The target was holo-ACP synthase from Euryarchaeota, or possibly one domain of it: MALREFLGIGCDVEETGRFHLDRTKDAKFLCRFFTAAELDYCFSFEDPAPHLAARYCAKEAVEKALGAAGEEPVEYEDIEIENHSSGAPFITILAKRENLNKKYTIRVSMSHCRTTAMAIATVSILPGEDP

The starting binder was an antibody Fv: VH: QVQLTESGPGLVAPSQSLSITCTVSGFSVEDSVMHWVRQPPGKGLEWLVVIRIGGGTYYNSALKSRLSISKDNSKSQVFLKMNSLQTDDTAMYYCARDHAMQYWGQGTTLTVSS VL: DIELTQSPATLSVTPGDSVSLSCRASQSVHKFLHWYQQKSHESPRLLIKYATTLESGIPSRFSGSGSGTDFTLSINSVETEDFGMYFCQQSLYSERTFGGGTKLEIK

Folding the sequences together gives this model.
Amino acid sequence: MALREFLGIGCDVEETGRFHLDRTKDAKFLCRFFTAAELDYCFSFEDPAPHLAARYCAKEAVEKALGAAGEEPVEYEDIEIENHSSGAPFITILAKRENLNKKYTIRVSMSHCRTTAMAIATVSILPGEDP
Amino acid sequence: QVQLTESGPGLVAPSQSLSITCTVSGFSVEDSVMHWVRQPPGKGLEWLVVIRIGGGTYYNSALKSRLSISKDNSKSQVFLKMNSLQTDDTAMYYCARDHAMQYWGQGTTLTVSS
Amino acid sequence: DIELTQSPATLSVTPGDSVSLSCRASQSVHKFLHWYQQKSHESPRLLIKYATTLESGIPSRFSGSGSGTDFTLSINSVETEDFGMYFCQQSLYSERTFGGGTKLEIK
């Protein structure tokens, strides 16, 4: 029986009002911080702002958790949040730093209300054999 | 498993109206972005319309006056209606799911002819 | 309206060749560009989403590159099942558009 070793944790909170943005007029700004897949998901809702804010929080939380684990910063566009069929979020590190996906288990949880979004992330390893 | 199946009238006279149904299984229409796309014989793909998760719709501007899309979440169905059919509306009609049209039905042929 | 121009219109190759197909947008679509394959008498199949992401179940010989206005679909070592039509499609703007297609045919 192997126990998980936690190497870092991070969290972030953000006002949703910052993210009342237009998909096309603000595309240059949005694409700096979000992947196209994330933008498609968020803008599929009538009010995208809480969903954008939550993902921004998730990226900040992941950066803090990776930093606590000793890693150099990862660009926001290379941190992608997706959802399992269950609706639970998960993250994938893209492009230049994709090796981090094999090195760590990175988990994220997000929540929002109308005015506030938050996220928490953990970075851990499972010594020994894969689950 | 995800499946999409289009059904429609097959042959319709000019000036009449079309109603095509996309019946889905393996996912929730309520939680999906759904599209209609057509392909005239021997030609390329023409996007027609999307209905988003919240029910918002966007239409091909050249056809907007003749198209409507709706869905019935409890029946797992998406509907395309098109009025004032002409012979150049003859095409294969596909429904497709997701932002990057990951899943497609096999299509249903509409022929508009006297 | 966003126009997508695909080139060449037809590409004749021998199995084993590596090829590149071009899609050019009339204005920036950022990474909101997708590639589809359509074989004779079949529905389109998604190959690449968001310019560079390989769809699950698609062979790794397919890859996508580009951002903004210029996009490329590459096929490393074409196989006989790869012949058919290839379409690009943008989804940045609410009114989606498809390119005119490139036909990949056996030489």

The site comprised target helix residues from Ala27 to Cys31 and Ala36 to Ser44, flanked by loop residues Arg23, Thr24, Phe45 and Glu46. Binder residues below are marked HC (heavy chain) or LC (light chain) and numbered sequentially along each chain; unmarked residues belong to the target. All structures and binding outcomes were computed, and none was measured experimentally.

The first candidate changed LC Tyr93 to Arg, replacing a CDR-L3 ring that lay against Thr24. The substitution was predicted to be strongly deleterious, and no reliable complex emerged. A flexible, charged chain may have been a poor stand-in for a flat ring, especially near the positive Arg23.

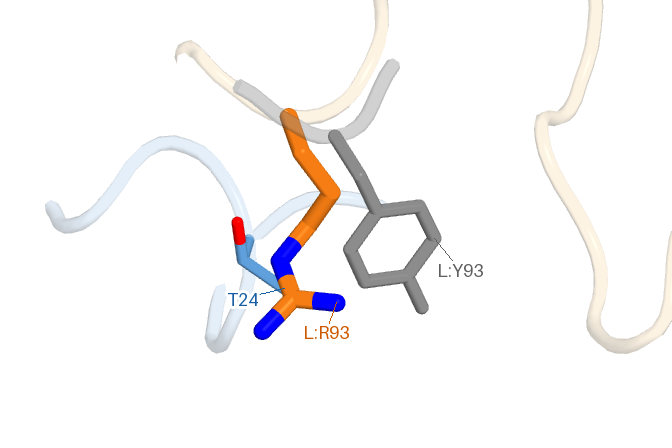
LC Tyr93 to Arg beside Thr24, with the old side chain gray, the new one orange and target residues blue. Here and below, any dashes link polar atoms that lie close in one sampled model; the text follows the consensus of the predictions, so the two can differ.

Next came LC Phe32 to Lys, in CDR-L1, where the ring nestled among Arg23, Ala36, Leu39 and Asp40. Predicted binding was greatly reduced, leaving the binder's placement uncertain. Although lysine can pair with aspartate, that probably could not repay losing the ring and burying a charge beside Ala36 and Leu39.

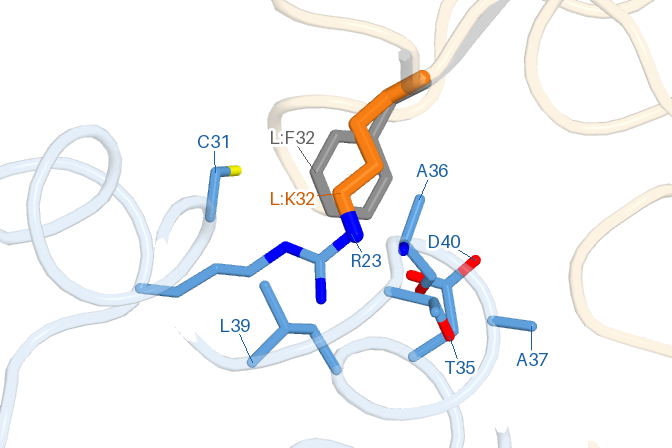
LC Phe32 to Lys, overlaid on the earlier pose near Arg23, Ala36, Leu39 and Asp40.

The third candidate paired HC Gly54 to Arg with LC Tyr50 to Phe. The glycine grazed Ser44 and Glu46, while the tyrosine, in CDR-L2, covered Ala36, Ala37 and Asp40 and hydrogen-bonded to that aspartate. The pair was expected to reduce affinity sharply and gave no dependable structure. Phenylalanine lacks the hydrogen-bonding hydroxyl, but crowding by the arginine could also have been responsible.

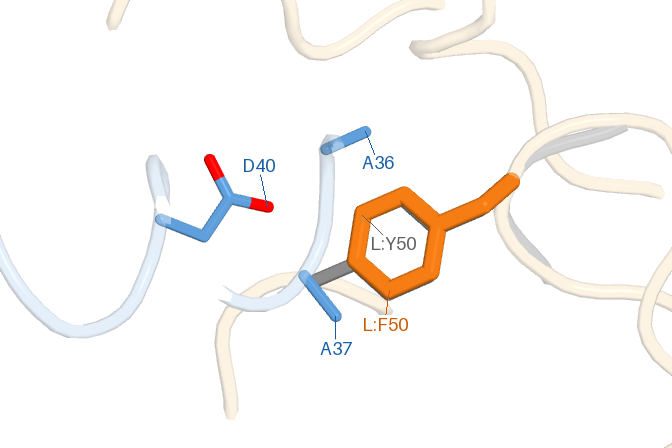
LC Tyr50 to Phe, overlaid on the earlier pose near Ala36, Ala37 and Asp40.

Those positions were revisited with HC Gly54 to Glu and LC Tyr50 to Gln, alongside LC Ser91 to Asp and LC Tyr93 to Ile. The backbone of LC Ser91 had hydrogen-bonded to Arg23. Predicted binding fell steeply, with no clear docking. Two contacting rings were gone and new acids lay near Glu46 and Asp40, so several causes were plausible.

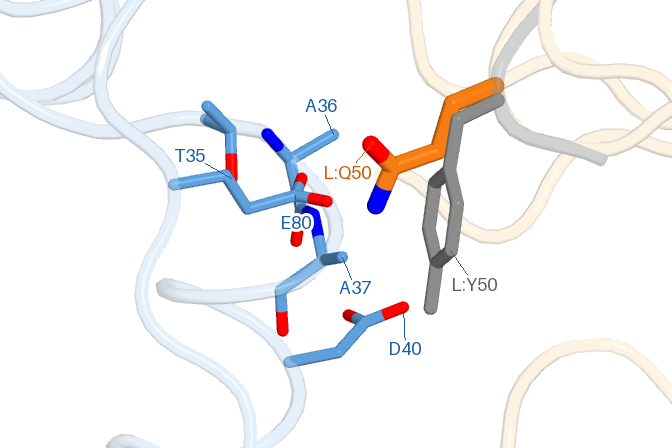
LC Tyr50 to Gln, overlaid on the earlier pose near Ala36, Ala37 and Asp40.

The fifth candidate changed only LC Ser91 to Asn, at that same backbone contact with Arg23. It was predicted to be beneficial and became the best design so far. The asparagine kept the backbone bond and added a hydrogen bond to Asp40, although HC Arg52 lost its bond to the Phe43 backbone. A neutral amide is a good donor to a carboxylate, which probably explained the gain.

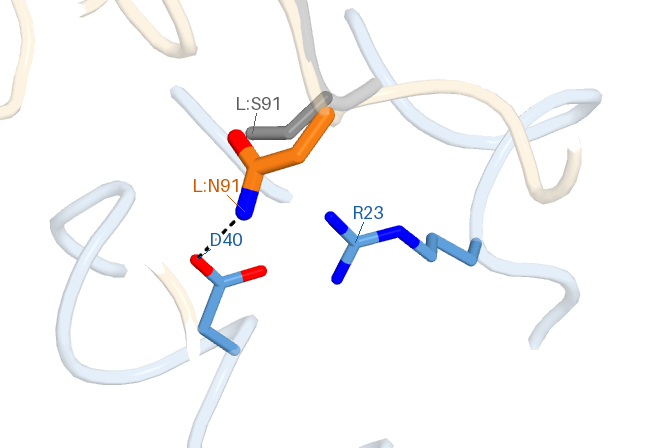
LC Ser91 to Asn with Arg23 and Asp40.

Onto this design went LC His30 to Leu, LC Tyr50 to Phe, LC Asn91 to Met and LC Leu92 to Met. The histidine rested on Ala27, Lys28 and Cys31, the tyrosine and asparagine bonded to Asp40, and the leucine's backbone bonded to Arg23. The set was predicted to be highly deleterious, and its geometry was unresolved. Removing both hydrogen-bond partners of Asp40 was a likely contributor.

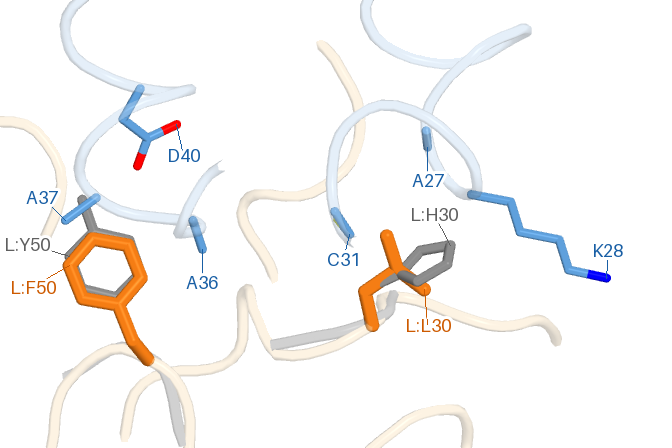
LC Tyr50 to Phe and LC His30 to Leu, overlaid on the earlier pose near Ala27, Cys31, Ala36 and Asp40.

The seventh candidate combined HC Val33 to Ile, at a position without steady target contact, with LC Tyr50 to Ile, LC Asn91 to Ser and LC Leu92 to Glu, which touched Asp40 or Arg23. A large loss of affinity was expected, and no trustworthy complex formed. The missing tyrosine was again a suspect, though not separable from the other substitutions.

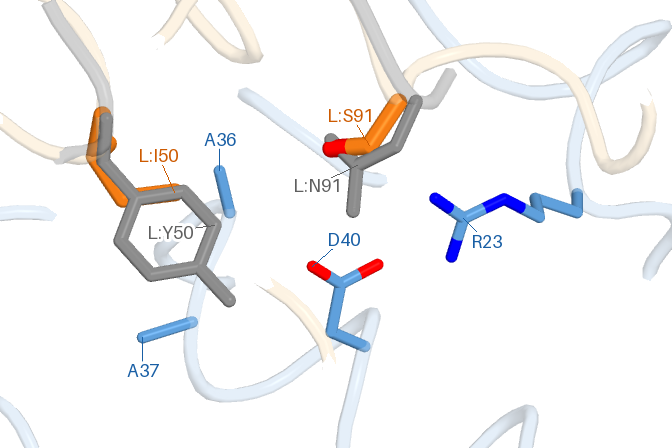
LC Tyr50 to Ile and LC Asn91 to Ser, overlaid on the earlier pose near Arg23, Ala36 and Asp40.

LC Tyr50 to Ile was then tried with HC Ile53 to Thr, LC Leu92 to Tyr and LC Tyr93 to Phe. HC Ile53 only brushed Ser44, and the CDR-L3 pair met Arg23 and Thr24. Predicted binding was much reduced, without a settled orientation. Isoleucine offered Asp40 no hydrogen bond, and the bulkier LC Tyr92 may have disturbed its loop.

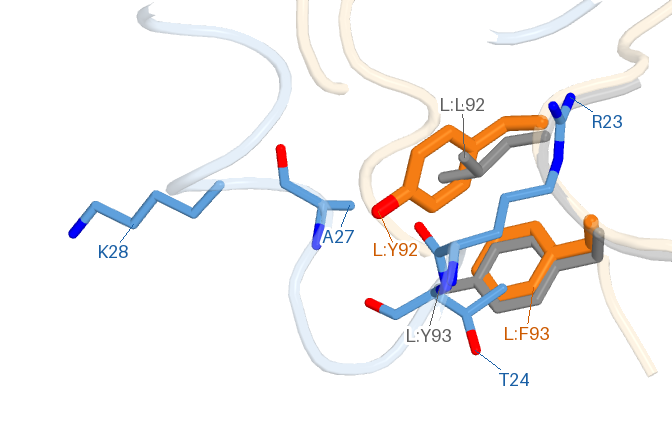
LC Leu92 to Tyr and LC Tyr93 to Phe, overlaid on the earlier pose near Arg23 and Thr24.

The ninth candidate was LC Leu92 to Val alone, where the residue held Arg23 through its backbone. This was predicted to be severely deleterious, with no reliable placement. The contacts did not explain it, since valine has the same backbone groups. Perhaps the leucine side chain supported the loop shape that presented them.

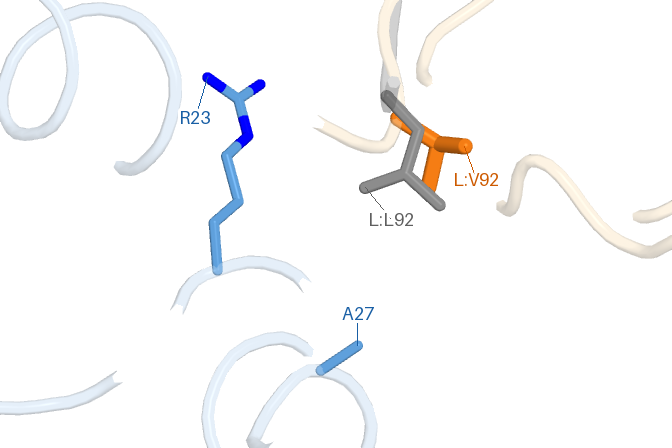
LC Leu92 to Val with Arg23 and Ala27.

Next were HC Ile53 to Ser, HC His99 to Arg, LC Lys31 to Gln and LC Leu92 to Ile. The histidine, in CDR-H3, leaned on Asp40; HC Ile53 and LC Lys31 skimmed Ser44 and Ala36, respectively; and the leucine bonded to Arg23. Together they were expected to reduce affinity greatly, and the complex was poorly defined. Given the valine result, replacing LC Leu92 might have sufficed, so the arginine could not be judged.

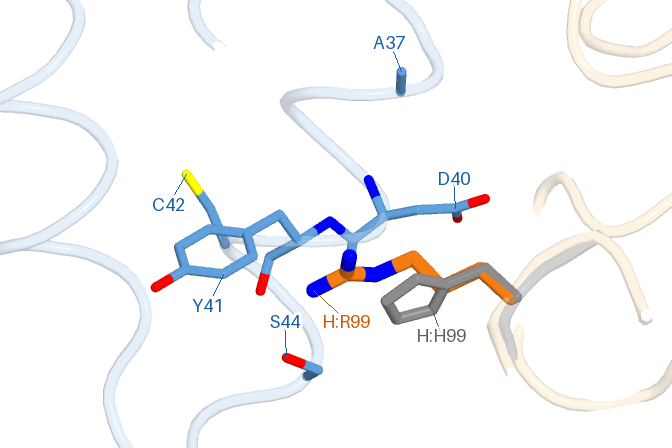
HC His99 to Arg, overlaid on the earlier pose near Asp40, Tyr41 and Ser44.

The eleventh candidate made LC Phe32 to Tyr and LC Tyr50 to Trp, altering rings that both lay over Ala36 and Asp40. Predicted binding dropped markedly, and no convincing structure resulted. Both replacements were aromatic but larger, suggesting a tight fit at one or both positions; the LC Tyr50 hydroxyl was also lost.

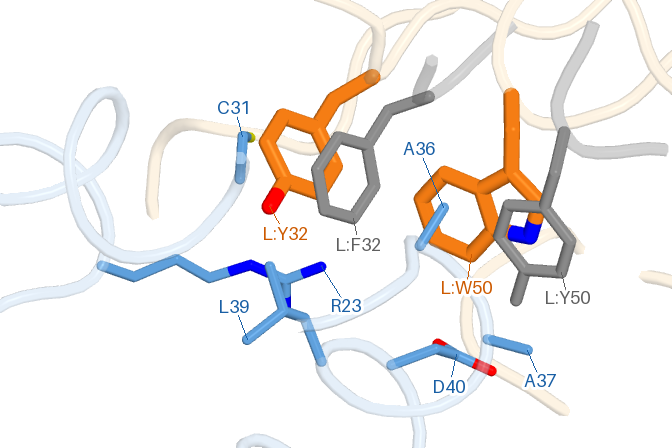
LC Phe32 to Tyr and LC Tyr50 to Trp with Arg23, Ala36, Leu39 and Asp40.

In CDR-H2, the following candidate made HC Arg52 to Phe and HC Gly56 to Arg. The old arginine by now only grazed Phe43, and the glycine had no steady contact. The pair was expected to enhance affinity, and both were carried forward. HC Arg56 hydrogen-bonded to the backbones of Phe43 and Phe45, HC Phe52 lightly met Phe43 and Ser44, and HC His99 gained a bond to the Asp40 backbone. Helix ends expose carbonyls that suit arginine's donors, a plausible reason, though neither substitution was tested alone.

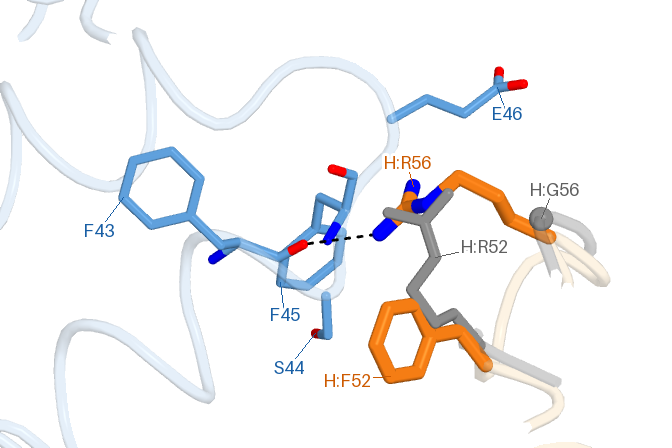
HC Gly56 to Arg and HC Arg52 to Phe with Phe43, Ser44, Phe45 and Glu46.

The thirteenth candidate, HC His99 to Phe, replaced a residue that touched Asp40 and Ser44 and made that new backbone bond. It was predicted to be neutral and was not kept. The phenylalanine lost the bond but extended its packing to Tyr41, while HC Arg56 gained a bond to the Ser44 backbone. These changes apparently balanced.

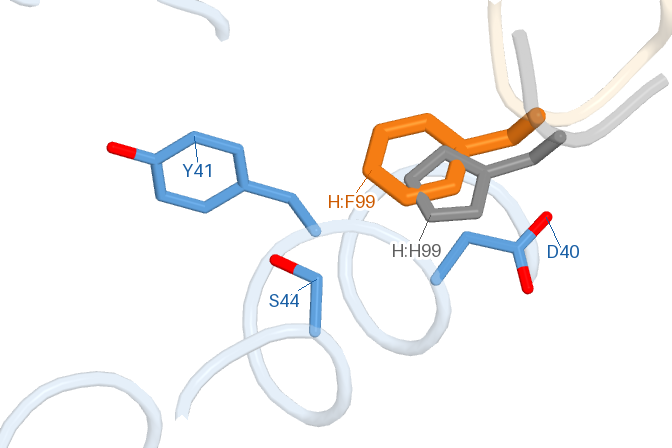
HC His99 to Phe with Asp40, Tyr41 and Ser44.

LC His30 to Tyr followed, at the contact with Ala27, Lys28 and Cys31. Predicted binding was essentially unchanged, so the best design so far stood. Tyrosine covered the same residues, suggesting that either ring suited this surface.

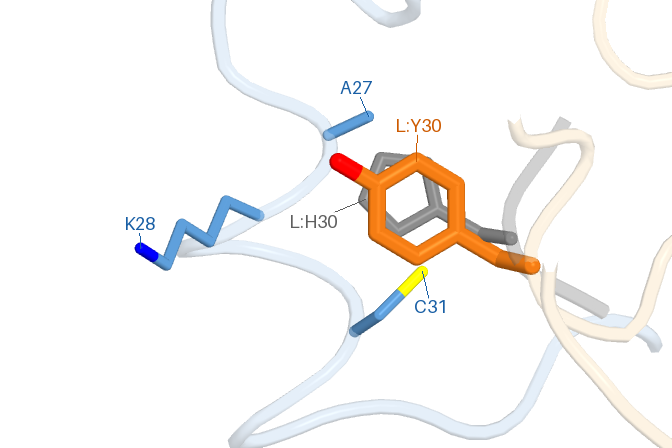
LC His30 to Tyr with Ala27, Lys28 and Cys31.

The fifteenth candidate joined HC His99 to Phe and LC His30 to Tyr with HC Ser32 to Tyr and HC Ile53 to Leu. The serine had no steady contact, and the isoleucine brushed Ser44. Predicted binding improved, and all four were retained. HC Phe99 and LC Tyr30 packed as they had singly, HC Leu53 still only brushed Ser44, and HC Tyr32 found no lasting partner. The contacts left the gain unexplained; small effects may have accumulated.

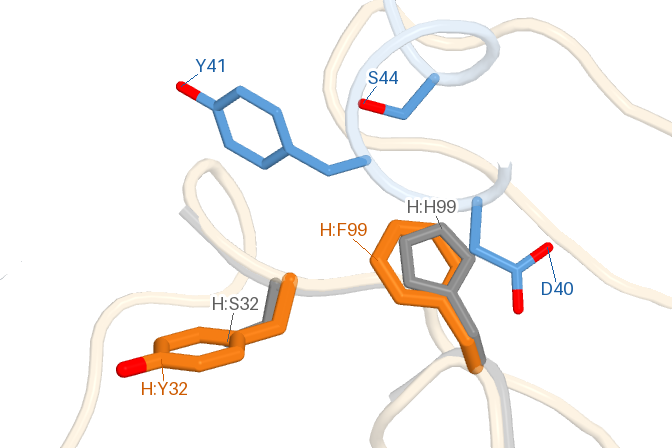
HC His99 to Phe and HC Ser32 to Tyr with Asp40, Tyr41 and Ser44.

Then came HC Arg56 to Asp, HC Phe99 to His, LC Asn91 to Ser and LC Tyr93 to Phe. The old residues respectively engaged the Phe43 and Phe45 backbones, the Asp40 to Ser44 surface, Arg23 and Asp40, and Thr24. The combination was predicted to be strongly deleterious. HC Asp56 lost steady contact, and HC His99 traded packing on Tyr41 and Ser44 for a bond to the Asp40 backbone. LC Phe93 still met Thr24, and LC Ser91 bonded to both Arg23 and Asp40, so asparagine was not unique in reaching the aspartate. The likeliest cause was HC Asp56, whose carboxylate cannot donate to carbonyls and may have been repelled by Glu46.

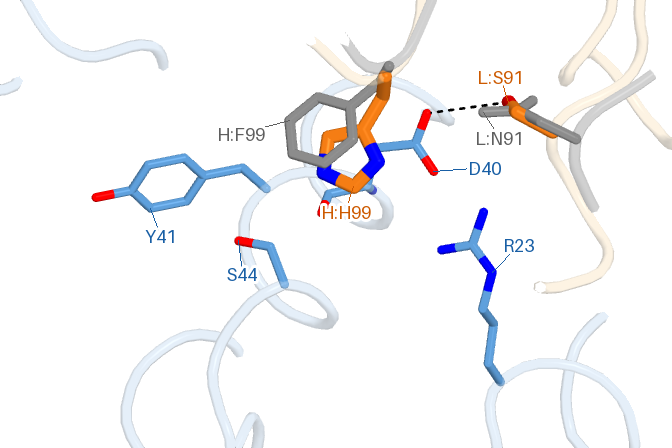
HC Phe99 to His and LC Asn91 to Ser with Arg23, Asp40, Tyr41 and Ser44.

The fifteenth candidate was the best overall, with a confidently modelled interface and predicted binding greatly improved over the start: VH: QVQLTESGPGLVAPSQSLSITCTVSGFSVEDYVMHWVRQPPGKGLEWLVVIFLGGRTYYNSALKSRLSISKDNSKSQVFLKMNSLQTDDTAMYYCARDFAMQYWGQGTTLTVSS VL: DIELTQSPATLSVTPGDSVSLSCRASQSVYKFLHWYQQKSHESPRLLIKYATTLESGIPSRFSGSGSGTDFTLSINSVETEDFGMYFCQQNLYSERTFGGGTKLEIK

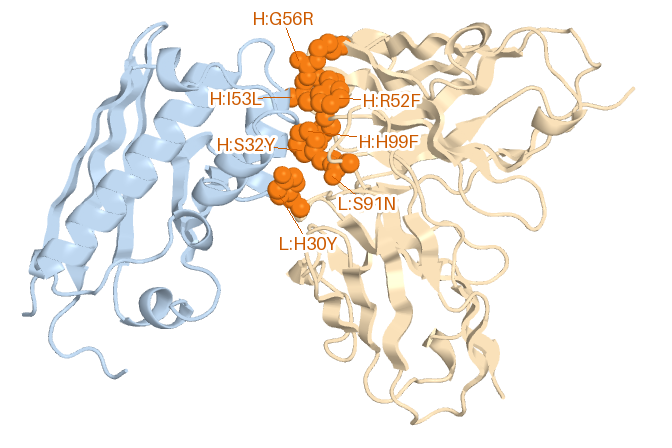
The final complex, with the target pale blue, the binder pale orange and side chains differing from the start as orange spheres.

The predictions favored a binder centered on Asp40, with neutral hydrogen-bond donors at LC Tyr50 and LC Asn91 and aromatic packing from LC Phe32 and HC Phe99. On one side, they favored keeping LC Leu92, whose backbone held Arg23, with rings at LC 93 against Thr24 and LC 30 against Ala27, Lys28 and Cys31. On the other, they favored HC Arg56 reaching the Phe43 and Phe45 backbones, with HC Phe52 against Ser44. Histidine served about equally well at LC 30 or HC 99 in single comparisons.

The clearest things to avoid were a positive charge at LC 32 or LC 93 and valine at LC 92. Replacing LC Tyr50 or placing an acid at HC 56 also accompanied large predicted losses, though only ever alongside other substitutions.